Researcher: The target is a DUF5655 domain-containing protein from the Bacteroidota/Chlorobiota group. Where does my 63-residue minibinder sit on it?

Target sequence: MNTFALEIWDDEGRKCSFYSVRRIHASENETDLFFNKYDQLPEYKRAAQQLLSFILDSIGDEHGAIDALFNRFENEVTGLPNKGRVQIGALVFLYPNFPLRLYALRIKNREDLVVLFNGGVKSAQTNQASSGLNIKWREACRFAQRIEEALRTREIIVDAKNRKLKSSDNSSEIIL

Starting binder: MISTKNMTIEELRKVFRKERKEFSKYVKENKDIVENYKTVYDKDGIKLEAKIDGEWYLIMHFS

Co-folded model of the target and the binder:
């Protein structure tokens, strides 16, 4: 696993803050790469926009990272959006065959801190689409494993008061 | 009602953040009459709805 930065993606939500990972030599984090890619593909643009709103609004502002929204278990990570139809609180999700997946890690024992990774098209229609998503899933698992190890060894710690992750050496950047 | 067809992701993050704040303000300021609210995701896009006097009203539609 190449070195990566763990950086804030969006921290303006009432209930949840989001981080993403950026490979050290990349100009964009993995989650911005995901959204910018699918924003440029007409067949997936609407789904990307809906997933963006789902993350920022339904998770970030209204509910936090509750189990009902993180119900698509894929080993160390969860695939977003949620599996199936959901009517919970202020959310009504009626899109049963949502065509995109974005992989995420909930920080253990918290509903207010999530790390977003990358993802892709969930389709059984082409071998190439399935292979691409599998690669992104494996990468997300490797990122998640390294982050969980860093938390366990206290290389990074949770600042619960400020809903943030920080390096134990107080660096402004978290490099893992 | 907002068309999002020609917006970039950066523009959408700003629009969603602005509209979320305005919707939350609307619900908070009208607590006496807003009975409930929801965000609906379906094939037609994203709908922000509020329930007033037993009826659901479309407050914003991102399409």

Modeller: The site is a helical face bordered by an exposed strand and acidic patches. The binder's first helix lies against that face, and its first strand pairs with the target's. All structures and outcomes here are computed, with none measured experimentally.

Researcher: Take the best design so far as the baseline. Which way does affinity shift with the binder mutations Phe16 to Tyr, Tyr37 to Phe and Val40 to Asn?

Modeller: Sharply downward, by prediction, so the baseline stays. Originally, helix residue Phe16 rests on target Leu52 and Ser53. On the first strand, Tyr37 hydrogen-bonds to target Glu62 and Val40 meets target Val92. The variant cannot be placed reliably, so its contacts cannot show which mutation is responsible.

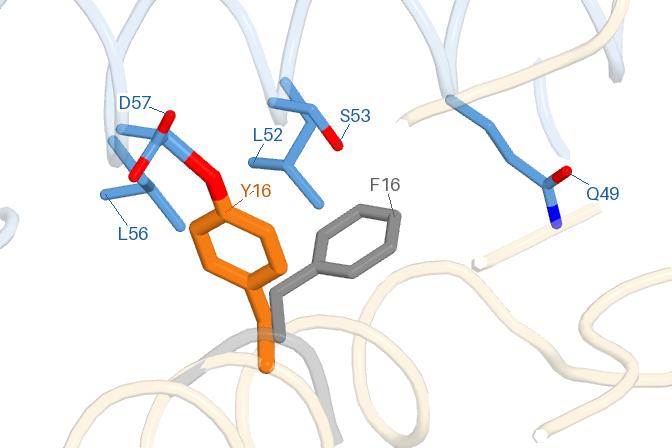
Phe16 to Tyr near target Leu52 and Ser53, with the old side chain gray, the new one orange and target residues blue. Throughout, dashed lines are the polar contacts of just the one model drawn; a bond that most other predictions lack is treated as absent in the text.

Researcher: Is a design with Met7 to Gln, Arg13 to Lys and Arg17 to Val worth synthesizing for tighter binding?

Modeller: Probably not; predicted binding is about unchanged, and the baseline holds. Loop residue 7 loses its backbone hydrogen bond to target Lys45. In the helix, Lys13 gives up a salt bridge to target Asp32, and Val17 loses those to target Asp10 and Glu12. Opposing effects may be cancelling.

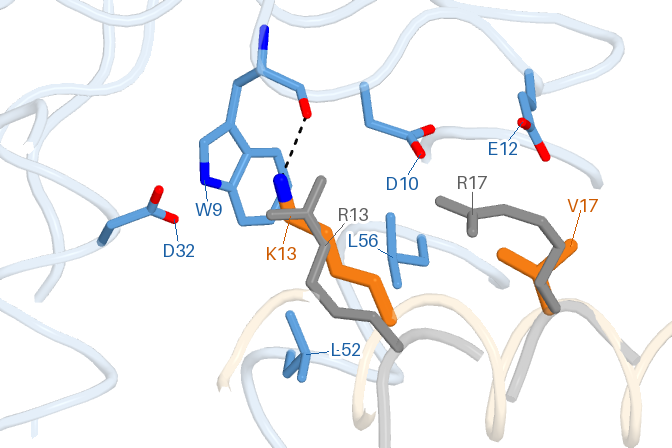
Arg13 to Lys and Arg17 to Val near target Trp9, Asp10, Glu12 and Asp32.

Researcher: Is Arg13 to Lys alone neutral for binding?

Modeller: No, it is predicted to be beneficial and becomes the baseline. Lysine still lies against target Trp9, Leu52 and Leu56, but lacks arginine's bridge to target Asp32 and hydrogen bond to the Trp9 backbone. Those losses don't explain the gain. The result does suggest that Gln7 and Val17 together carry a cost.

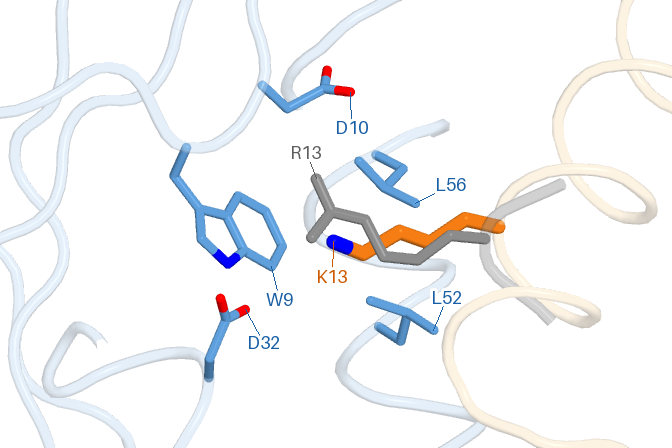
Arg13 to Lys among target Trp9, Asp32, Leu52 and Leu56.

Researcher: Is combining Leu12 to Ala, Lys13 to Arg and Arg20 to Tyr an improvement?

Modeller: Yes, a predicted improvement, and all three helix mutations carry forward. Ala12 keeps target Gln49 but loses Leu52, while Arg13 regains its bond to the target's Trp9 backbone. Where Arg20 meets only target Asp57, Tyr20 also reaches Asp61 and hydrogen-bonds to Glu62. That wider coverage may help, though its share isn't isolated.

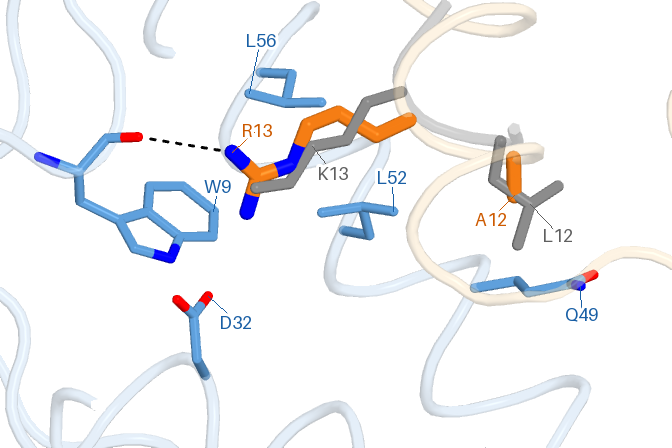
Lys13 to Arg and Leu12 to Ala near target Trp9, Gln49, Leu52 and Leu56.

Researcher: Tell me whether Arg17 to Phe is predicted to improve on the baseline.

Modeller: No, it is a large step backward and is dropped. Arg17 forms salt bridges with target Asp10 and Glu12, whereas phenylalanine only grazes target Asp57. Binder Arg13 also loses its hold on target Trp9. The Val17 design loses the same bridges with less harm, so the bulky ring probably adds a penalty beyond the missing charge.

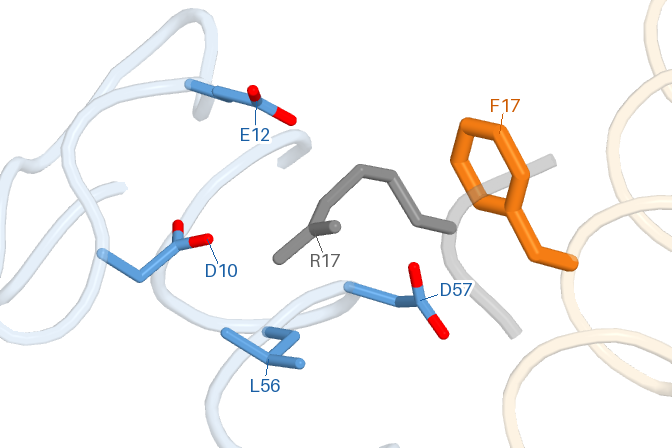
Arg17 to Phe near target Asp10, Glu12 and Asp57.

Researcher: Up, down or flat: how do Ile9 to Val, Lys21 to Arg and His61 to Phe affect binding?

Modeller: Flat, as modelled, so none is kept. Early in the helix, the shorter Val9 holds target Phe35 and Asp39 but loses Leu52. Arg21 preserves lysine's bonds to target Glu12 and Asp61, while approaching the like charge of target Arg14. Position 61, on the binder's third strand, makes no lasting contact either way.

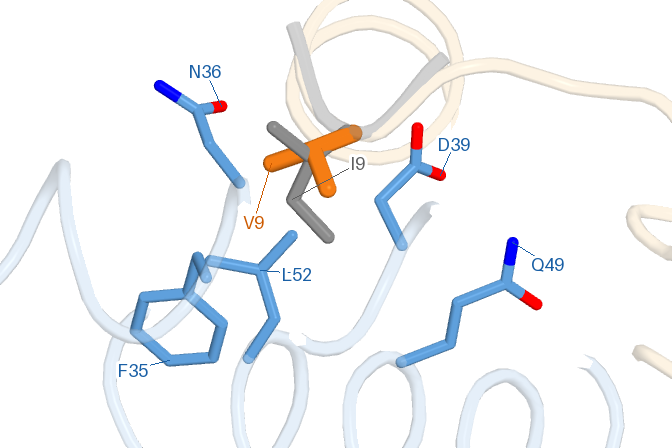
Ile9 to Val near target Phe35, Asp39 and Leu52.

Researcher: Predict the affinity shift for Lys21 to Ile, Tyr41 to Ala and Ile46 to Val.

Modeller: Affinity is expected to drop steeply, and the baseline stays. No dependable bound arrangement emerges. In the baseline, Lys21 bonds to target Glu12 and Asp61, and second-strand Ile46 touches target Gln50. First-strand Tyr41 nestles among target Gln50, Ser53, Phe54, Leu91 and Phe93, making hydrogen bonds too. Emptying that pocket is a plausible cause, but the other mutations may contribute.

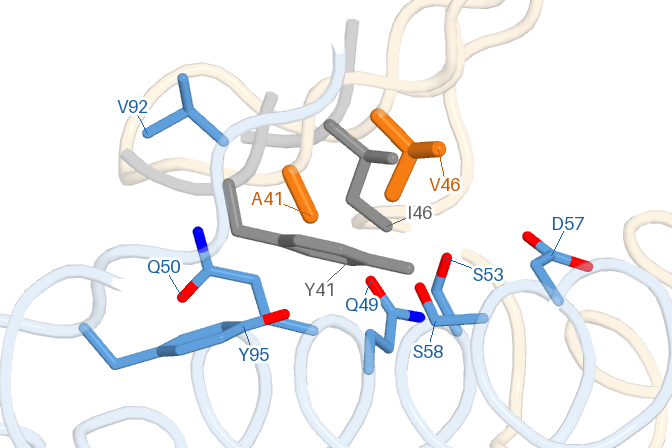
Tyr41 to Ala and Ile46 to Val near target Gln50, Ser53, Ser58 and Val92.

Researcher: Would Glu49 to Tyr be worth making for tighter binding?

Modeller: Probably not; computed binding looks unchanged, so Glu49 stays. Neither side chain engages the target steadily from this second-strand position. Elsewhere, binder Lys28 gains a salt bridge to target Glu62 and binder Ile46 meets target Ser53, without evident benefit.

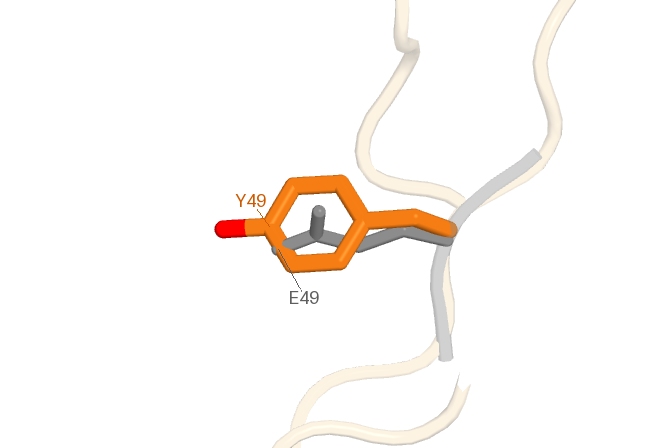
Glu49 to Tyr, with no target residue close enough to draw.

Researcher: Is Lys21 to Gln a neutral change?

Modeller: Yes, it is predicted to be neutral, and the baseline stands. From the helix, Lys21 hydrogen-bonds to the backbone of target Glu12 and pairs with target Asp61. Glutamine sustains neither interaction, which suggests both are dispensable, perhaps because water competes well for those groups.

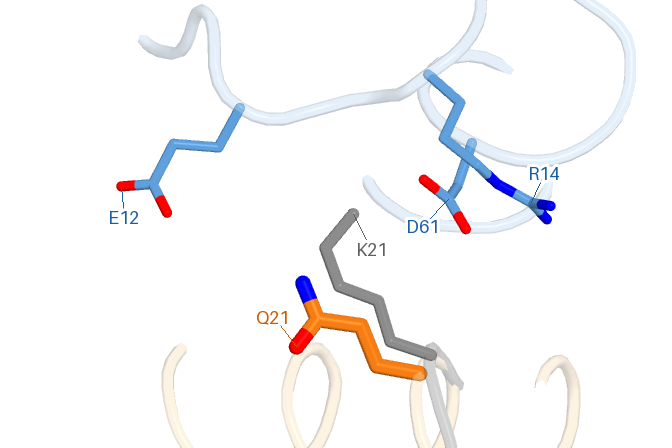
Lys21 to Gln near target Glu12, Arg14 and Asp61.

Researcher: Does a design with Tyr20 to Arg, Lys21 to Ser and Val40 to Leu beat the baseline?

Modeller: No, it is a predicted step backward and is set aside. Arg20 forms a salt bridge with target Asp57 but gives up Asp61 and Glu62. Ser21 disengages, and Leu40 adds target Leu94 to its Val92 contact. Binder Tyr37 also loses target Glu62, so thinner coverage of that acidic patch may be the cost.

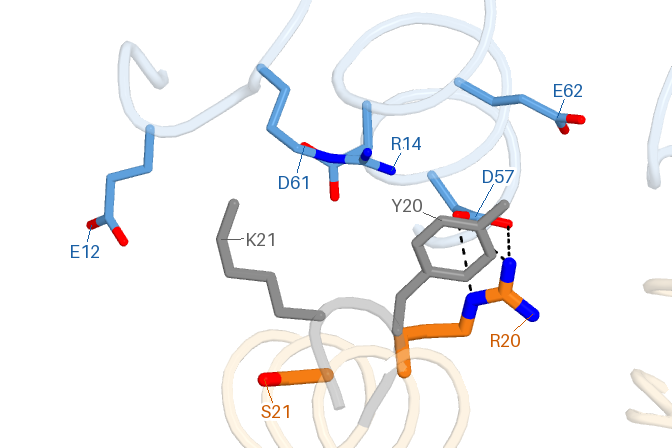
Tyr20 to Arg and Lys21 to Ser near target Glu12, Asp57, Asp61 and Glu62.

Researcher: Let me know whether Ala12 to Phe, Tyr20 to Lys and Lys38 to Arg together are predicted to be an improvement.

Modeller: Yes, and this becomes the baseline. Ala12 reaches only target Gln49, while the phenyl ring also covers Leu52 and Ser53. Lys20 replaces tyrosine's hydrogen bond with salt bridges to target Asp57 and Glu62, matching their negative charge. On the first strand, Arg38 keeps target Val92 but loses Ala90. Both packing and charge pairing could contribute.

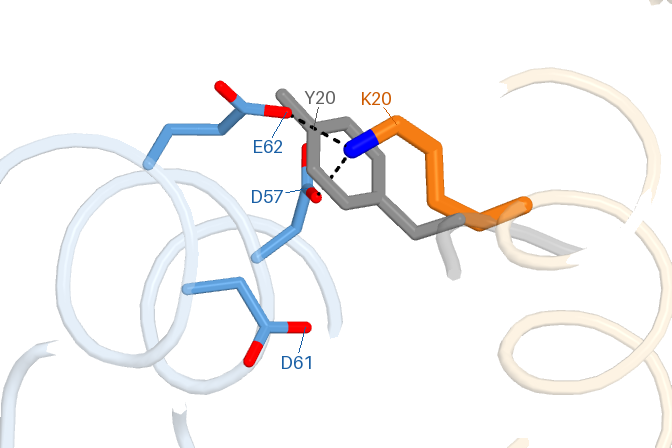
Tyr20 to Lys near target Asp57, Asp61 and Glu62.

Researcher: Does binding go up, down or stay flat with Phe12 to Ala?

Modeller: Down, in the prediction, so Phe12 stays. Alanine retains target Gln49 but cannot reach Leu52 or Ser53, and binder Arg17 slips off target Leu56. This single reversal shows that Phe12 matters, probably by covering more of the target helix.

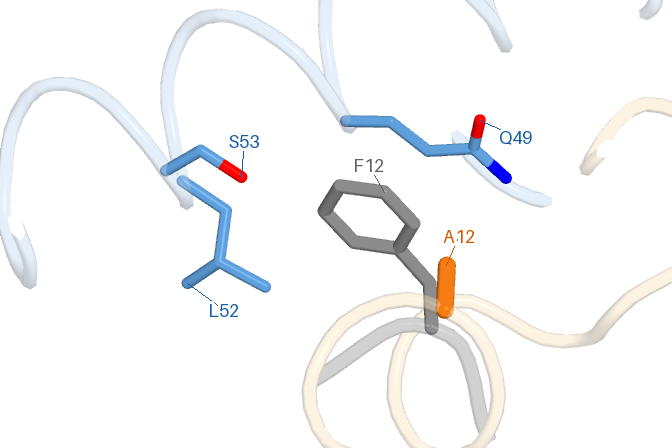
Phe12 to Ala near target Gln49, Leu52 and Ser53.

Researcher: In which direction do Lys5 to Tyr, Phe16 to Leu and Thr39 to Ile move affinity?

Modeller: Neither; expected affinity is about the same, and the baseline remains. Loop residue Tyr5 leans on target Lys45, which Lys5 only brushes. Leu16 keeps the ring's contacts with target Ser53 and Asp57. Ile39 loses threonine's hydrogen bond to target Asp57 but preserves backbone pairing with Ala90 and Val92, as suits another strand-favoring branched residue.

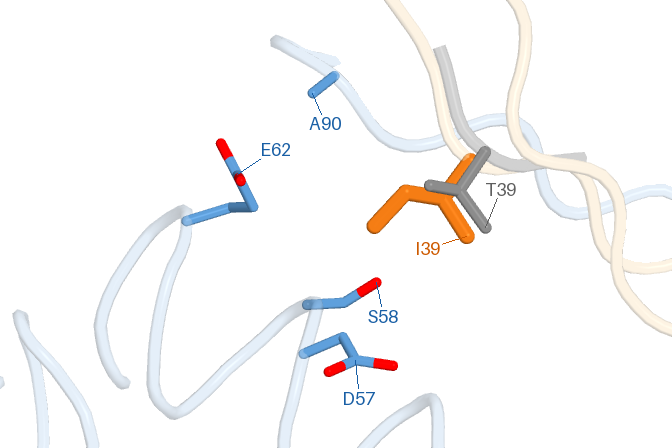
Thr39 to Ile near target Asp57 and Ala90.

Researcher: For tighter binding, should I synthesize the design with Phe16 to Asn, Arg38 to Met and Val40 to Lys?

Modeller: No, it is predicted to bind worse and isn't kept. Asn16 trades packing for hydrogen bonds with target Ser53 and Asp57. Met38 and Lys40 still touch target Val92, with Lys40 adding Leu94. Binder Lys20 and Tyr37 lose their bonds to target Glu62. The new hydrogen bonds may not repay the lost packing, though no mutation is isolated.

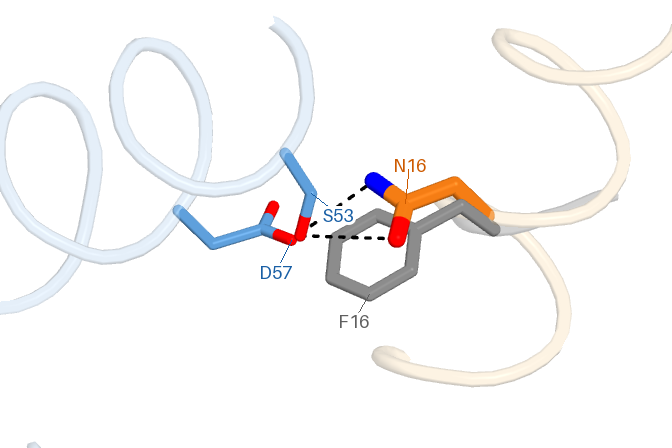
Phe16 to Asn near target Ser53 and Asp57.

Researcher: Is Thr4 to Ile neutral as far as binding goes?

Modeller: Yes, neutral as modelled, so Thr4 remains. This loop position keeps its backbone hydrogen bond to target Gln49, while the side chain switches from hydrogen bonding to packing against that residue. Either seems to serve.

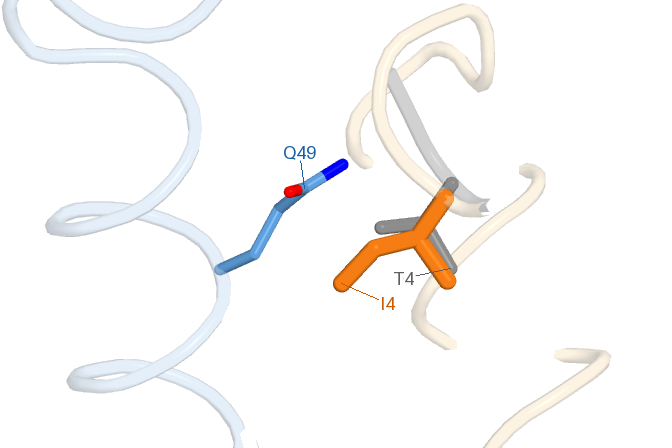
Thr4 to Ile beside target Gln49.

Researcher: Do Phe12 to Leu, Lys21 to His and Arg38 to Tyr improve on the baseline?

Modeller: No, predicted binding weakens, and the baseline holds. Leu12 keeps target Gln49 but loses Leu52 and Ser53. Position 21 has no stable contact in either design. Tyr38 adds target Ala90 and a hydrogen bond to Gln87, yet its neighbors Tyr37 and Thr39 lose their bonds to target Glu62 and Asp57. The cost could lie in helix or strand.

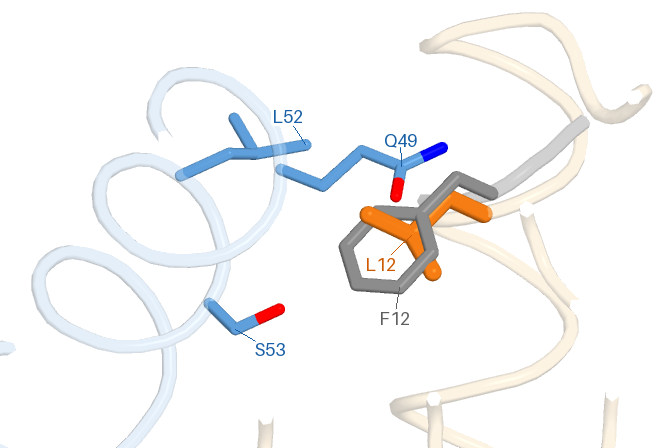
Phe12 to Leu near target Gln49, Leu52 and Ser53.

Researcher: Tell me whether Phe12 to Leu with Lys43 to Gly and Phe62 to Leu is predicted to do better.

Modeller: No, it does far worse and is discarded. Leu12 loses target Ser53. Gly43 keeps the loop's backbone bond to target Arg46 but loses Tyr95. Third-strand position 62 has no steady target contact before or after. A looser loop or disturbed binder fold might contribute, but the contacts don't explain so large a fall.

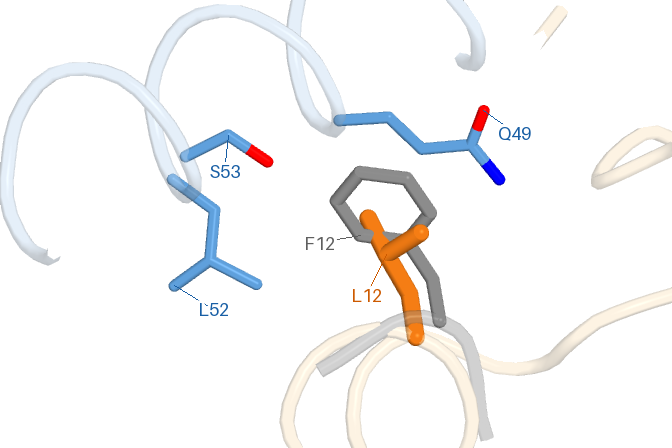
Phe12 to Leu in this design, beside target Gln49, Leu52 and Ser53.

Researcher: Up, down or flat for Thr8 to Asn, Val40 to Met and Tyr41 to Met?

Modeller: Computed binding goes down, so none carries forward. Loop position 8 still only skims the target, and Met40 still meets target Val92. Met41 preserves the strand pairing and most pocket packing, but loses target Gln50 and tyrosine's hydrogen bonds to Ser53 and Phe54. The pocket seems to prefer a ring with a hydroxyl, although position 41 never changes alone.

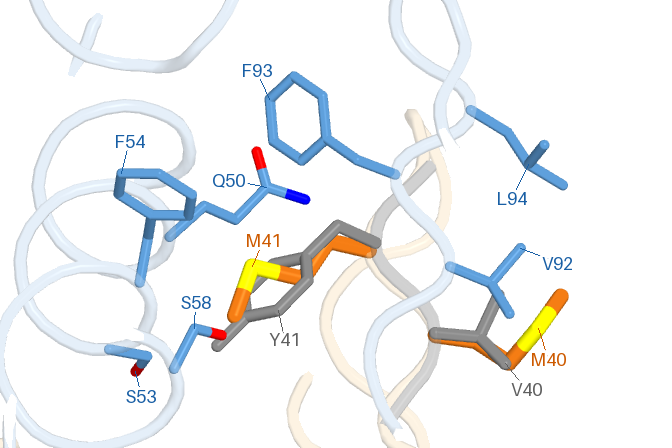
Tyr41 to Met and Val40 to Met near target Ser53, Phe54, Val92 and Phe93.

Researcher: Which way does affinity move with Thr4 to His, Thr8 to Arg and Ile9 to Lys?

Modeller: Strongly downward, by prediction, leaving the baseline in place. His4 loses threonine's hydrogen bonds to target Gln49, and Arg8 stays peripheral. Lys9 gains a hydrogen bond to target Asn36 but leaves Gln49 and Leu52. A charge may be unwelcome beside target Phe35, though the loop mutations could also matter.

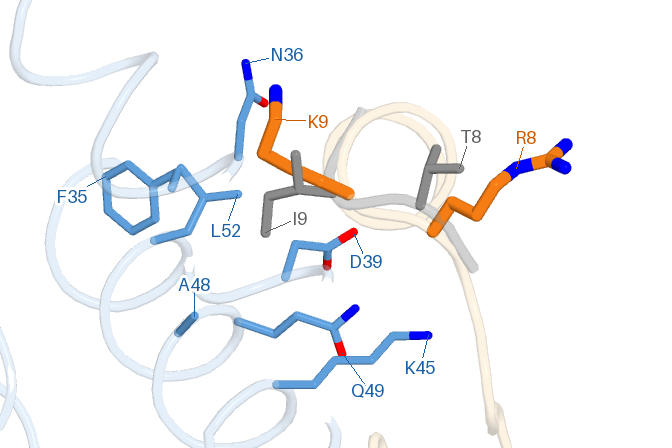
Ile9 to Lys and Thr8 to Arg near target Phe35, Asn36, Asp39 and Leu52.

Researcher: Which design is best overall?

Modeller: The one that introduces Phe12, Lys20 and Arg38, replacing the starting Leu12, Arg20 and Lys38. It is predicted to bind far better than the start, with a confidently modelled interface.

Final binder: MISTKNMTIEEFRKVFRKEKKEFSKYVKENKDIVENYRTVYDKDGIKLEAKIDGEWYLIMHFS

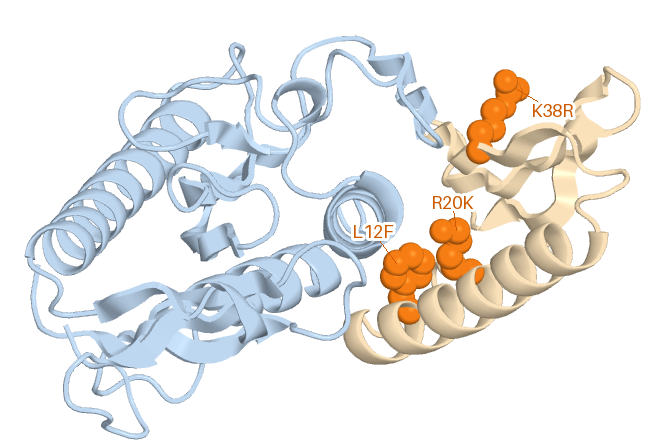
The final complex, with the target pale blue, the binder pale orange and side chains that differ from the start as orange spheres.

Researcher: What does this target want from a binder?

Modeller: The predictions favor a helix with nonpolar side chains at binder positions 9, 12 and 16, especially Phe12 against target Gln49, Leu52 and Ser53. They favor positive charges facing the acidic patches: Arg17 at target Asp10 and Glu12, and Lys20 at target Asp57 and Glu62. Binder position 13 suits a long basic residue, with lysine ahead in the only direct comparison.

On the strand, they favor backbone pairing from binder positions 39 and 41 to target Ala90, Val92 and Leu94, with Tyr41 filling its pocket and Tyr37 reaching target Glu62. Binder positions 21 and 49 look tolerant. The clearest things to avoid are phenylalanine at 17 and alanine in place of Phe12. Combined mutations also caution against a charge at 9, polar residues at 16, replacing Tyr41, and trimming Lys43 and Phe62.